User: A phenylalanine in a target loop, met by three binder side chains at once, marks this site on a minor tail protein from an unclassified Caudoviricetes phage. The binder is a nanobody, numbered sequentially along its chain.

Target: MEIKIDVQPANVTKTADRLLEGDAVIWEGNLAVLVEAGFPAFKPDHVDMTLVVYTANGSARVNPIVDRKQEFMTVRMEAR

Starting binder: QVQLVETGGGLVQAGGSLRLSCAASGNTFSRLNMGWYRQAPGKQRELVAAINSAGRAEYADSVQGRFTISRDNAKNAVYLQMNSLTPEDTAVYFCNARKYRLPIGEPPEEYWGQGTQVTVSS

Modelled complex:
């Protein structure tokens, strides 16, 4: 049996400062999952994120620094 | 619970170098954001350098290019290499660790070492 993951918009955005570990979002057109976050040392209005981004070629960790109020489209991941 | 112990402080002449070490206890070190702060007599404690769990370093303008923060997750240690020291670098240096909670607006867990004195003579 092959498991497929459906990705659908949750019709909800969250700002960066409201995301939880394990939340799934769209990052630069790809599915990404938030693994952890913190504050940059000298940019108090930003969030330092660790995302695992999934592409056709596999996955990669990225560490973007974003405004704490930057909005992310959340998605639902459903197994079939 | 994390405990932090600094070592490596001392007296050094201006222009010299010193390497501080901070040993951390506990088995969550790789998830901690680490930093070095300093406090000179009569002044507020200030952030000098920070290194996040992914290894990205940031520096105060006053030390950029002279100080290097690094971490060794296998040894549960963080280091501060201080080069080209001047008397203005004289302070007690403190190791700091933070573990952020999500959502990020929650207060982080925060831990401090006891401090180590660095004195730079002219």
């Amino acid at each position: 049996m092959e498991i497929k993951i459906d990705v659908q918009p949750a019709n909800v955005t969250k700002t960066a400062d409201r995301l939880l570990e394990g939340d799934a979002v769209i990052w630069e057109g790809n599915l990404a999952v938030l693994v952890e976050a913190g504050f940059p040392a000298f940019k108090p209005d930003h969030v330092d994120m660790t995302l695992v981004v999934y592409t056709a070629n596999g996955s990669a960790r990225v560490n973007p620094i974003v405004d704490r109020k930057q909005e992310f489209m959340t998605v639902r991941m459903e197994a079939r | 619970q994390v405990q932090l112990v600094e070592t490596g402080g001392g007296l050094v002449q201006a222009g010299g170098s010193l390497r501080l070490s901070c040993a951390a206890s506990g088995n969550t070190f790789s998830r901690l954001n680490m930093g070095w702060y300093r406090q000179a007599p009569g002044k507020q404690r200030e952030l000098v350098a920070a290194i996040n769990s992914a290894g990205r370093a940031e520096y105060a303008d006053s030390v950029q290019g002279r100080f290097t923060i690094s971490r060794d997750n296998a040894k549960n240690a963080v280091y501060l290499q201080m080069n080209s020291l001047t008397p203005e670098d004289t302070a007690v240096y403190f190791c700091n660790a933070r573990k952020y909670r999500l959502p990020i607006g929650e207060p982080p867990e925060e831990y401090w070492g006891q401090g180590t004195q660095v004195t730079v003579s002219s």

How do they meet?

Reply: All structures and binding changes here are computed, with no measurement to confirm them. That phenylalanine is target F42, contacted by binder L47, E58 and A60. CDR2 also faces the acidic target residues E36 and D48, while CDR3 lies against target D17 to E21 and L34 to F39. Each step modifies the template, meaning the best design so far.

User: With R to A at position 56, Y to V at 100 and I to V at 104, would binding get stronger?

Reply: No, it is predicted to weaken greatly, so the template stays. Binder R56 has a salt bridge to target D48, and Y100 and I104 both rest on target G38 and F39. Shrinking all three leaves no reliable docking arrangement, and their effects cannot be separated.

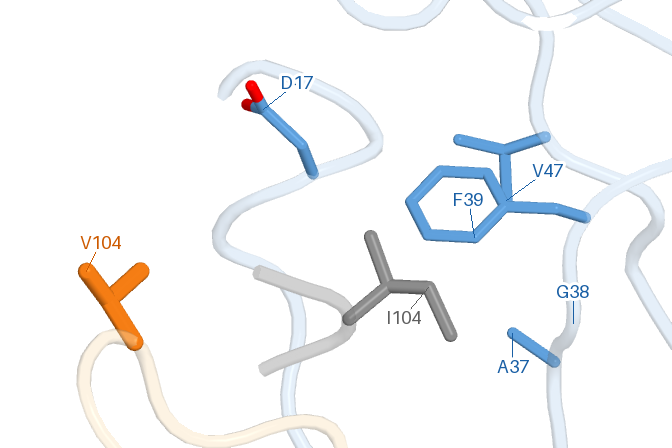
I to V at 104, overlaid on the earlier pose near target A37 and F39, with the old side chain gray, the new orange and the target blue. In every panel, a dashed line is a polar contact in that particular model; the description keeps to bonds found in a majority of the models.

User: Do R to S at 31, N to S at 33 and I to L at 104 strengthen the hold?

Reply: Yes, predicted binding strengthens, and this becomes the template. The two CDR1 positions have little contact before or after. L104 keeps isoleucine's contacts, reaches target V47 and adds a backbone hydrogen bond with target D17. Leucine's shape may fit better, though the substitutions share the credit.

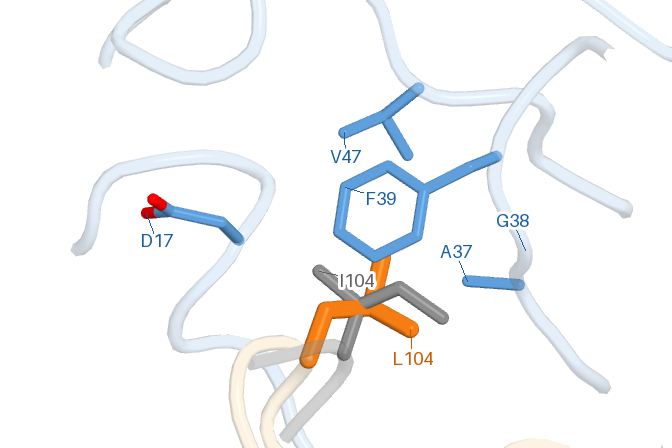
I to L at 104, with target D17, F39 and V47.

User: Would you expect A to T at 54, R to H at 56 and E to S at 58 to destabilise the complex?

Reply: Yes, it is likely destabilised, and the template stays. In CDR2, T54 gains packing on target N63, but the shorter, mostly neutral H56 loses target D48 and I65. S58 still meets target F42 but gives up glutamate's hydrogen bonds to the A41 and F42 backbone. Those losses plausibly outweigh the gain.

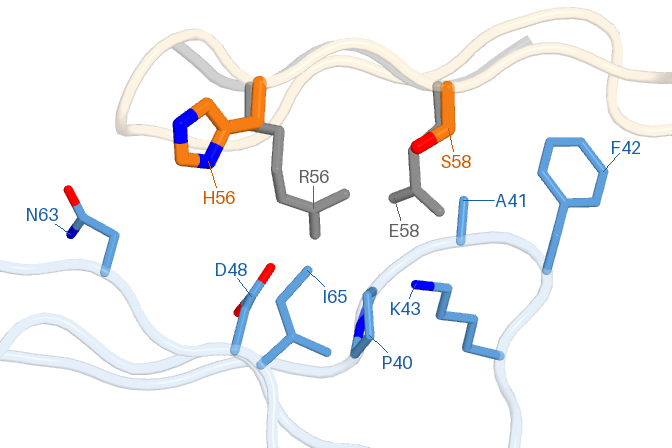
E to S at 58 and R to H at 56, with target A41, F42 and D48.

User: Would N to A at 52, Y to W at 100 and G to L at 105 hurt the grip?

Reply: No, the predicted grip improves, making this the template. A52 gives up a hydrogen bond to target D48, but the larger W100 ring covers target A37 as well as G38 and F39, and L105 gains target D17 and R18. Binder E58 also no longer sits near the like-charged D48. Any of these gains could contribute.

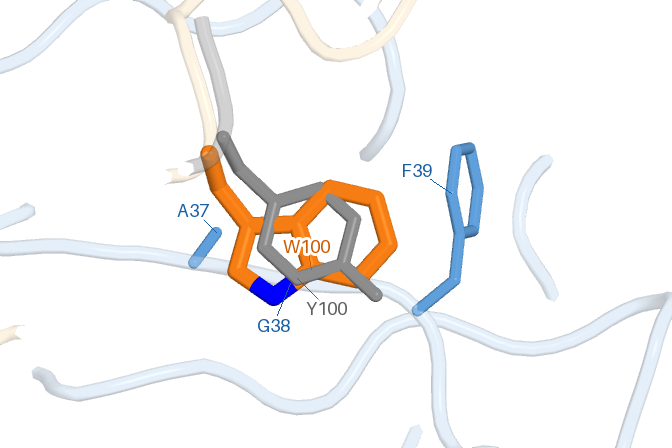
Y to W at 100, with target A37, G38 and F39.

User: If the binder carries Y to G at 59, L to A at 102 and P to Q at 103, does binding get stronger?

Reply: No, it is predicted to weaken, so the template stays. Position 59 only grazes target F42 either way. A102 gains a backbone hydrogen bond with target E21 but loses L20, E36 and A37. Q103 loses target R18, and binder L104 lets go of D17, suggesting that CDR3 sits less snugly.

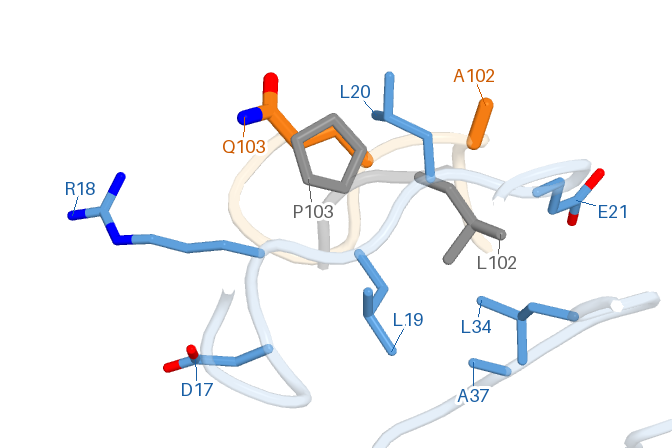
L to A at 102 and P to Q at 103, with target R18, L20 and E21.

User: Do S to L at 31, S to T at 53 and L to I at 104 strengthen the hold?

Reply: No, computed binding gets much weaker, and the template stays. L31 has no lasting contact, while T53 keeps serine's hydrogen bond to target E36. I104 loses target A37 and V47, so branching close to the backbone may fit poorly here, although that substitution is not isolated.

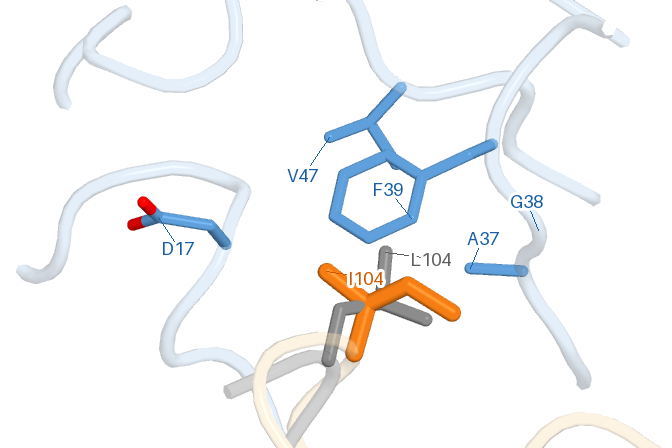
L to I at 104, with target A37, F39 and V47.

User: Would you expect Y to M at 59 to destabilise the complex?

Reply: No, stability likely stays the same, as does the template. Both side chains merely brush target F42, so the ring appears to add little.

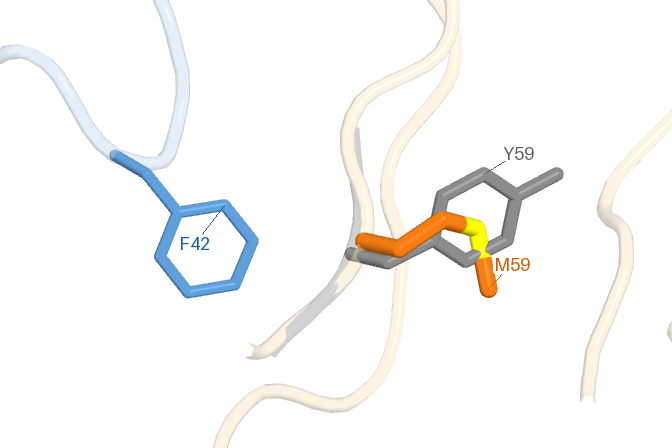
Y to M at 59, beside target F42.

User: Would R to I at 56, L to P at 102 and L to F at 105 hurt the grip?

Reply: Yes, the predicted grip weakens greatly, and the template stays. Uncharged I56 loses arginine's salt bridge to target D48 and its hydrogen bond to the N63 backbone. P102 loses target E36, and F105 only skims D17 and R18. Binder A54 picks up N63, apparently too little to compensate.

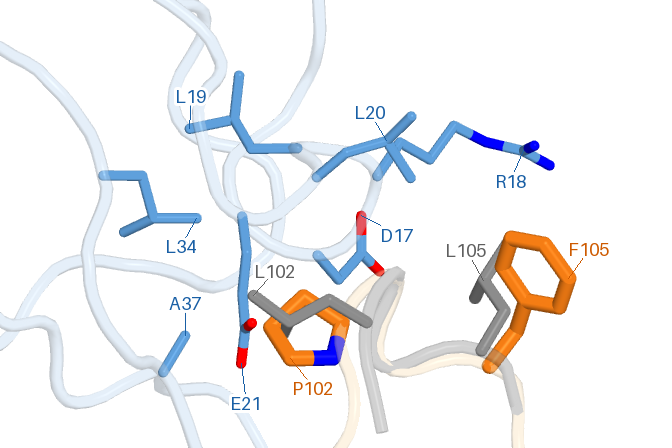
L to P at 102 and L to F at 105, with target D17, R18 and L20.

User: With S to K at 31, would binding get stronger?

Reply: No, predicted binding stays about the same, and the template is kept. Lysine could pair with target E36, but like serine it hardly reaches it.

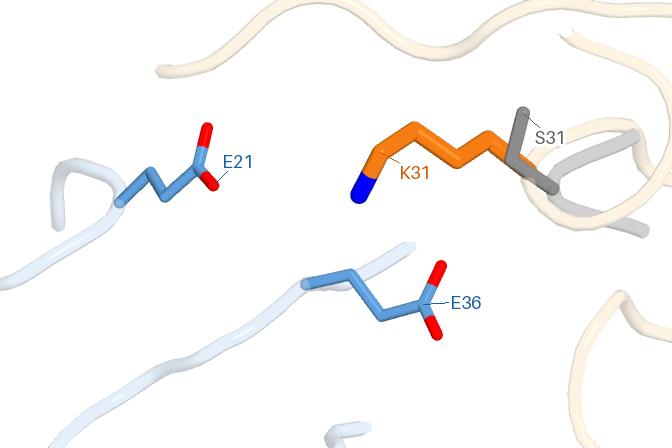
S to K at 31, near target E21 and E36.

User: Does L to Y at 104 strengthen the hold?

Reply: No, binding is predicted to get far weaker, so the template stays. Leucine nestles among target D17, A37, G38, F39 and V47, whereas the tyrosine variant cannot be placed with confidence. Its rigid, hydroxyl-tipped ring is probably too bulky for this spot.

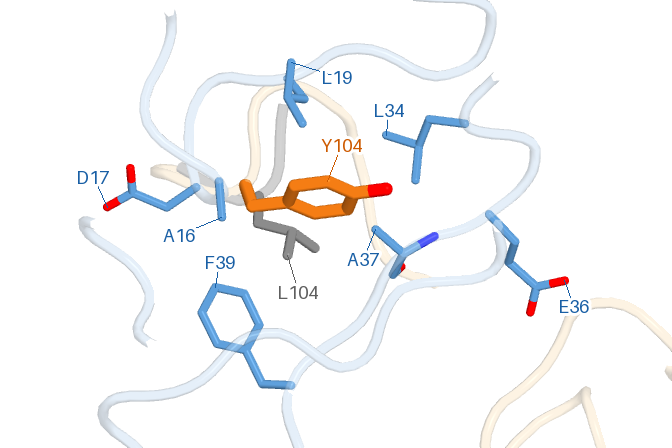
L to Y at 104, with target D17, A37 and F39.

User: Would you expect S to Y at 53, W to L at 100 and L to T at 104 to destabilise the complex?

Reply: Yes, it is likely destabilised severely, and the template stays. No dependable binding arrangement emerges. The substitutions replace the serine bonded to target E36 and shrink both side chains covering target A37 to F39, so several causes are possible.

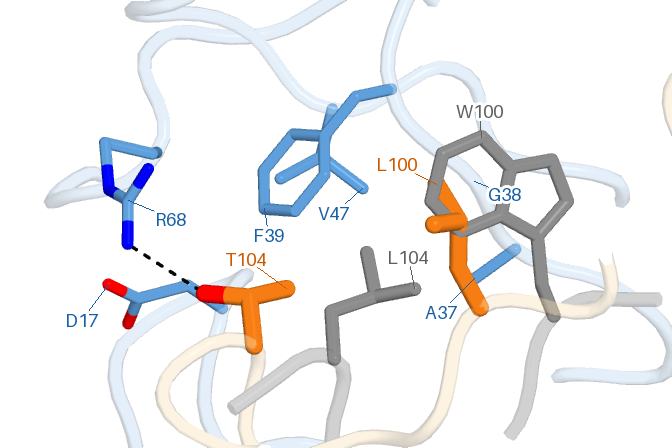
L to T at 104 and W to L at 100, with target A37, G38 and F39.

User: Would S to T at 53 alone hurt the grip?

Reply: No, predicted binding holds steady, and the template is unchanged. Threonine keeps the hydrogen bond to target E36 and adds some packing there. This suggests that the earlier loss involving T53 comes from L31 or I104.

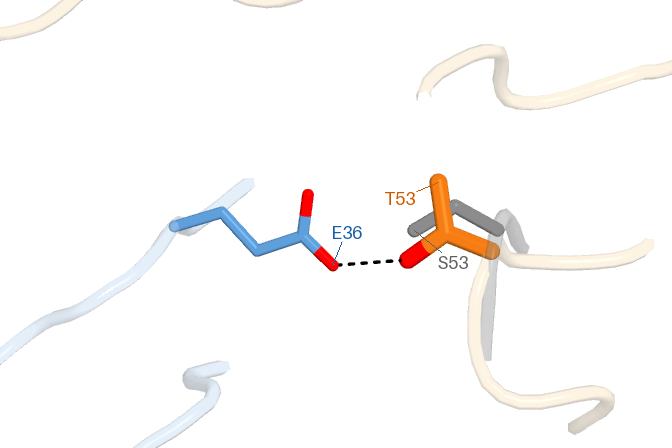
S to T at 53, beside target E36.

User: With S to G at 31, Y to F at 59 and L to V at 102, would binding get stronger?

Reply: No, it is expected to weaken instead, so the template stays. Positions 31 and 59 remain at the fringe. The shorter V102 keeps target L20 and E21 but loses E36 and A37, making it the likeliest cause.

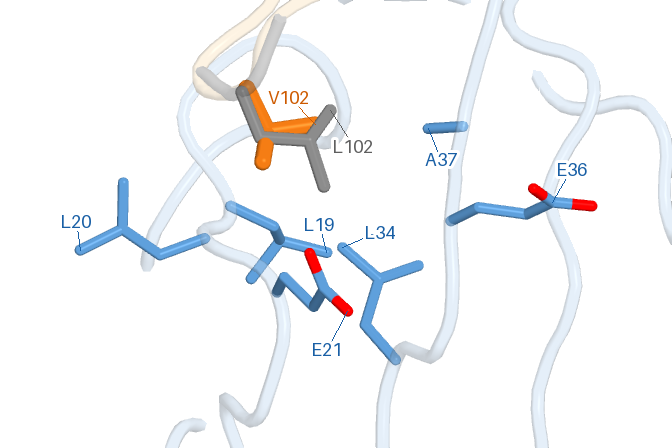
L to V at 102, with target L20, E21, E36 and A37.

User: Does P to V at 103 strengthen the hold?

Reply: No, predicted binding gets far weaker, and the template stays. Proline rests on target R18 and L20, while the valine variant has no trustworthy placement. As the two are similar in size, proline's ring probably matters by shaping CDR3 between L102 and L104.

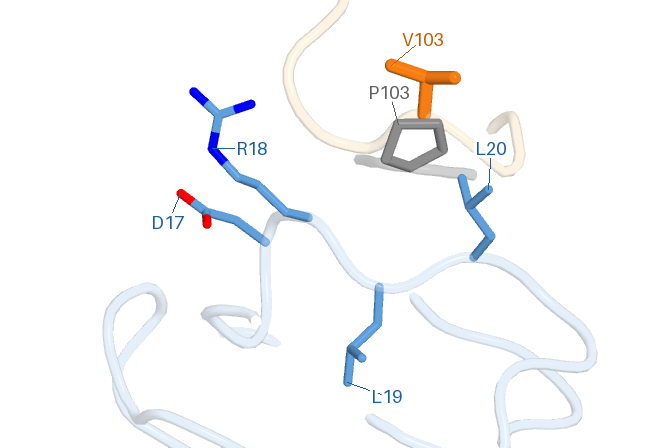
P to V at 103, with target R18 and L20.

User: Would you expect L to T at 105 to destabilise the complex?

Reply: No, it is likely stabilised, and this becomes the template. Leucine touches target D17 and R18, and threonine only R18, so contacts do not explain the gain. A smaller, polar side chain may simply suit these charged neighbours.

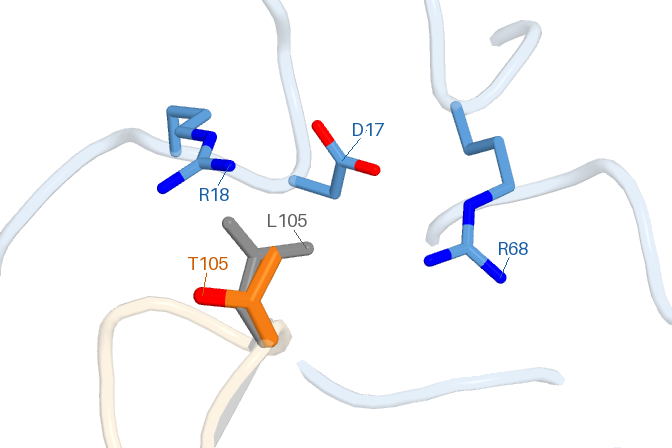
L to T at 105, with target D17 and R18.

User: Would W to Y at 100, L to P at 104 and T to S at 105 hurt the grip?

Reply: Yes, it is predicted to weaken greatly, and the template stays. The variant finds no convincing fit. Proline lacks a backbone NH and leucine's reach, which could disrupt the contacts with target D17 and V47, but the smaller side chains at 100 and 105 may contribute.

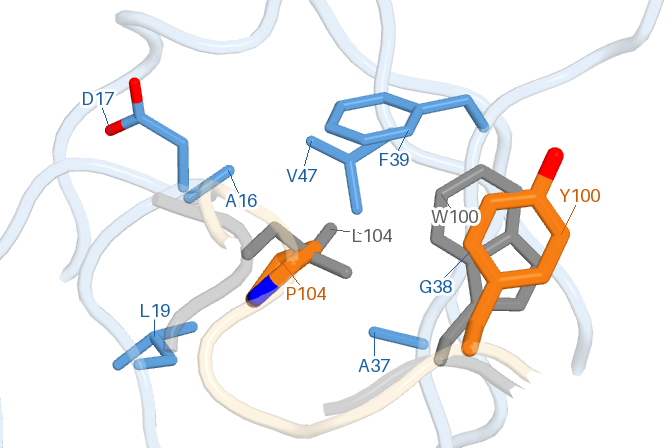
L to P at 104 and W to Y at 100, with target D17, F39 and V47.

User: Which design is best overall?

Reply: The current template, carrying S31, S33, A52, W100, L104 and T105. It has a confidently modelled interface and far better predicted binding than the start.

Its sequence: QVQLVETGGGLVQAGGSLRLSCAASGNTFSSLSMGWYRQAPGKQRELVAAIASAGRAEYADSVQGRFTISRDNAKNAVYLQMNSLTPEDTAVYFCNARKWRLPLTEPPEEYWGQGTQVTVSS

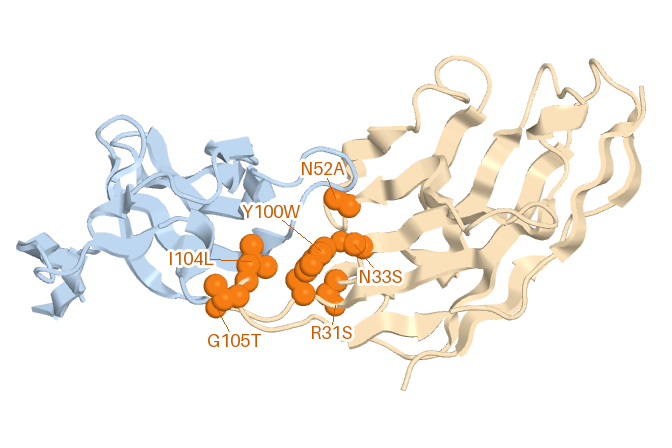
The whole final complex, with the target pale blue, the binder pale orange and side chains that differ from the start as orange spheres.

User: What does this target want from a binder?

Reply: The predictions favor a closely fitted CDR3: W100 over target A37 to F39, L102 spanning target L20 to A37, P103 against target R18 and L20, L104 reaching target V47, and T105 beside target R18.

In CDR2, they favor a small hydroxyl side chain at 53 for target E36, arginine at 56 for target D48, and glutamate at 58 for the target's A41 and F42 backbone. Framework L47 and A60 flank F42 but are never varied, while binder positions 31 and 59 show some tolerance.

The clearest things to avoid are tyrosine at 104 and valine at 103. On evidence from combined substitutions, the predictions also disfavor shortening L102, putting isoleucine, valine, threonine or proline at 104, and removing the charge at 56.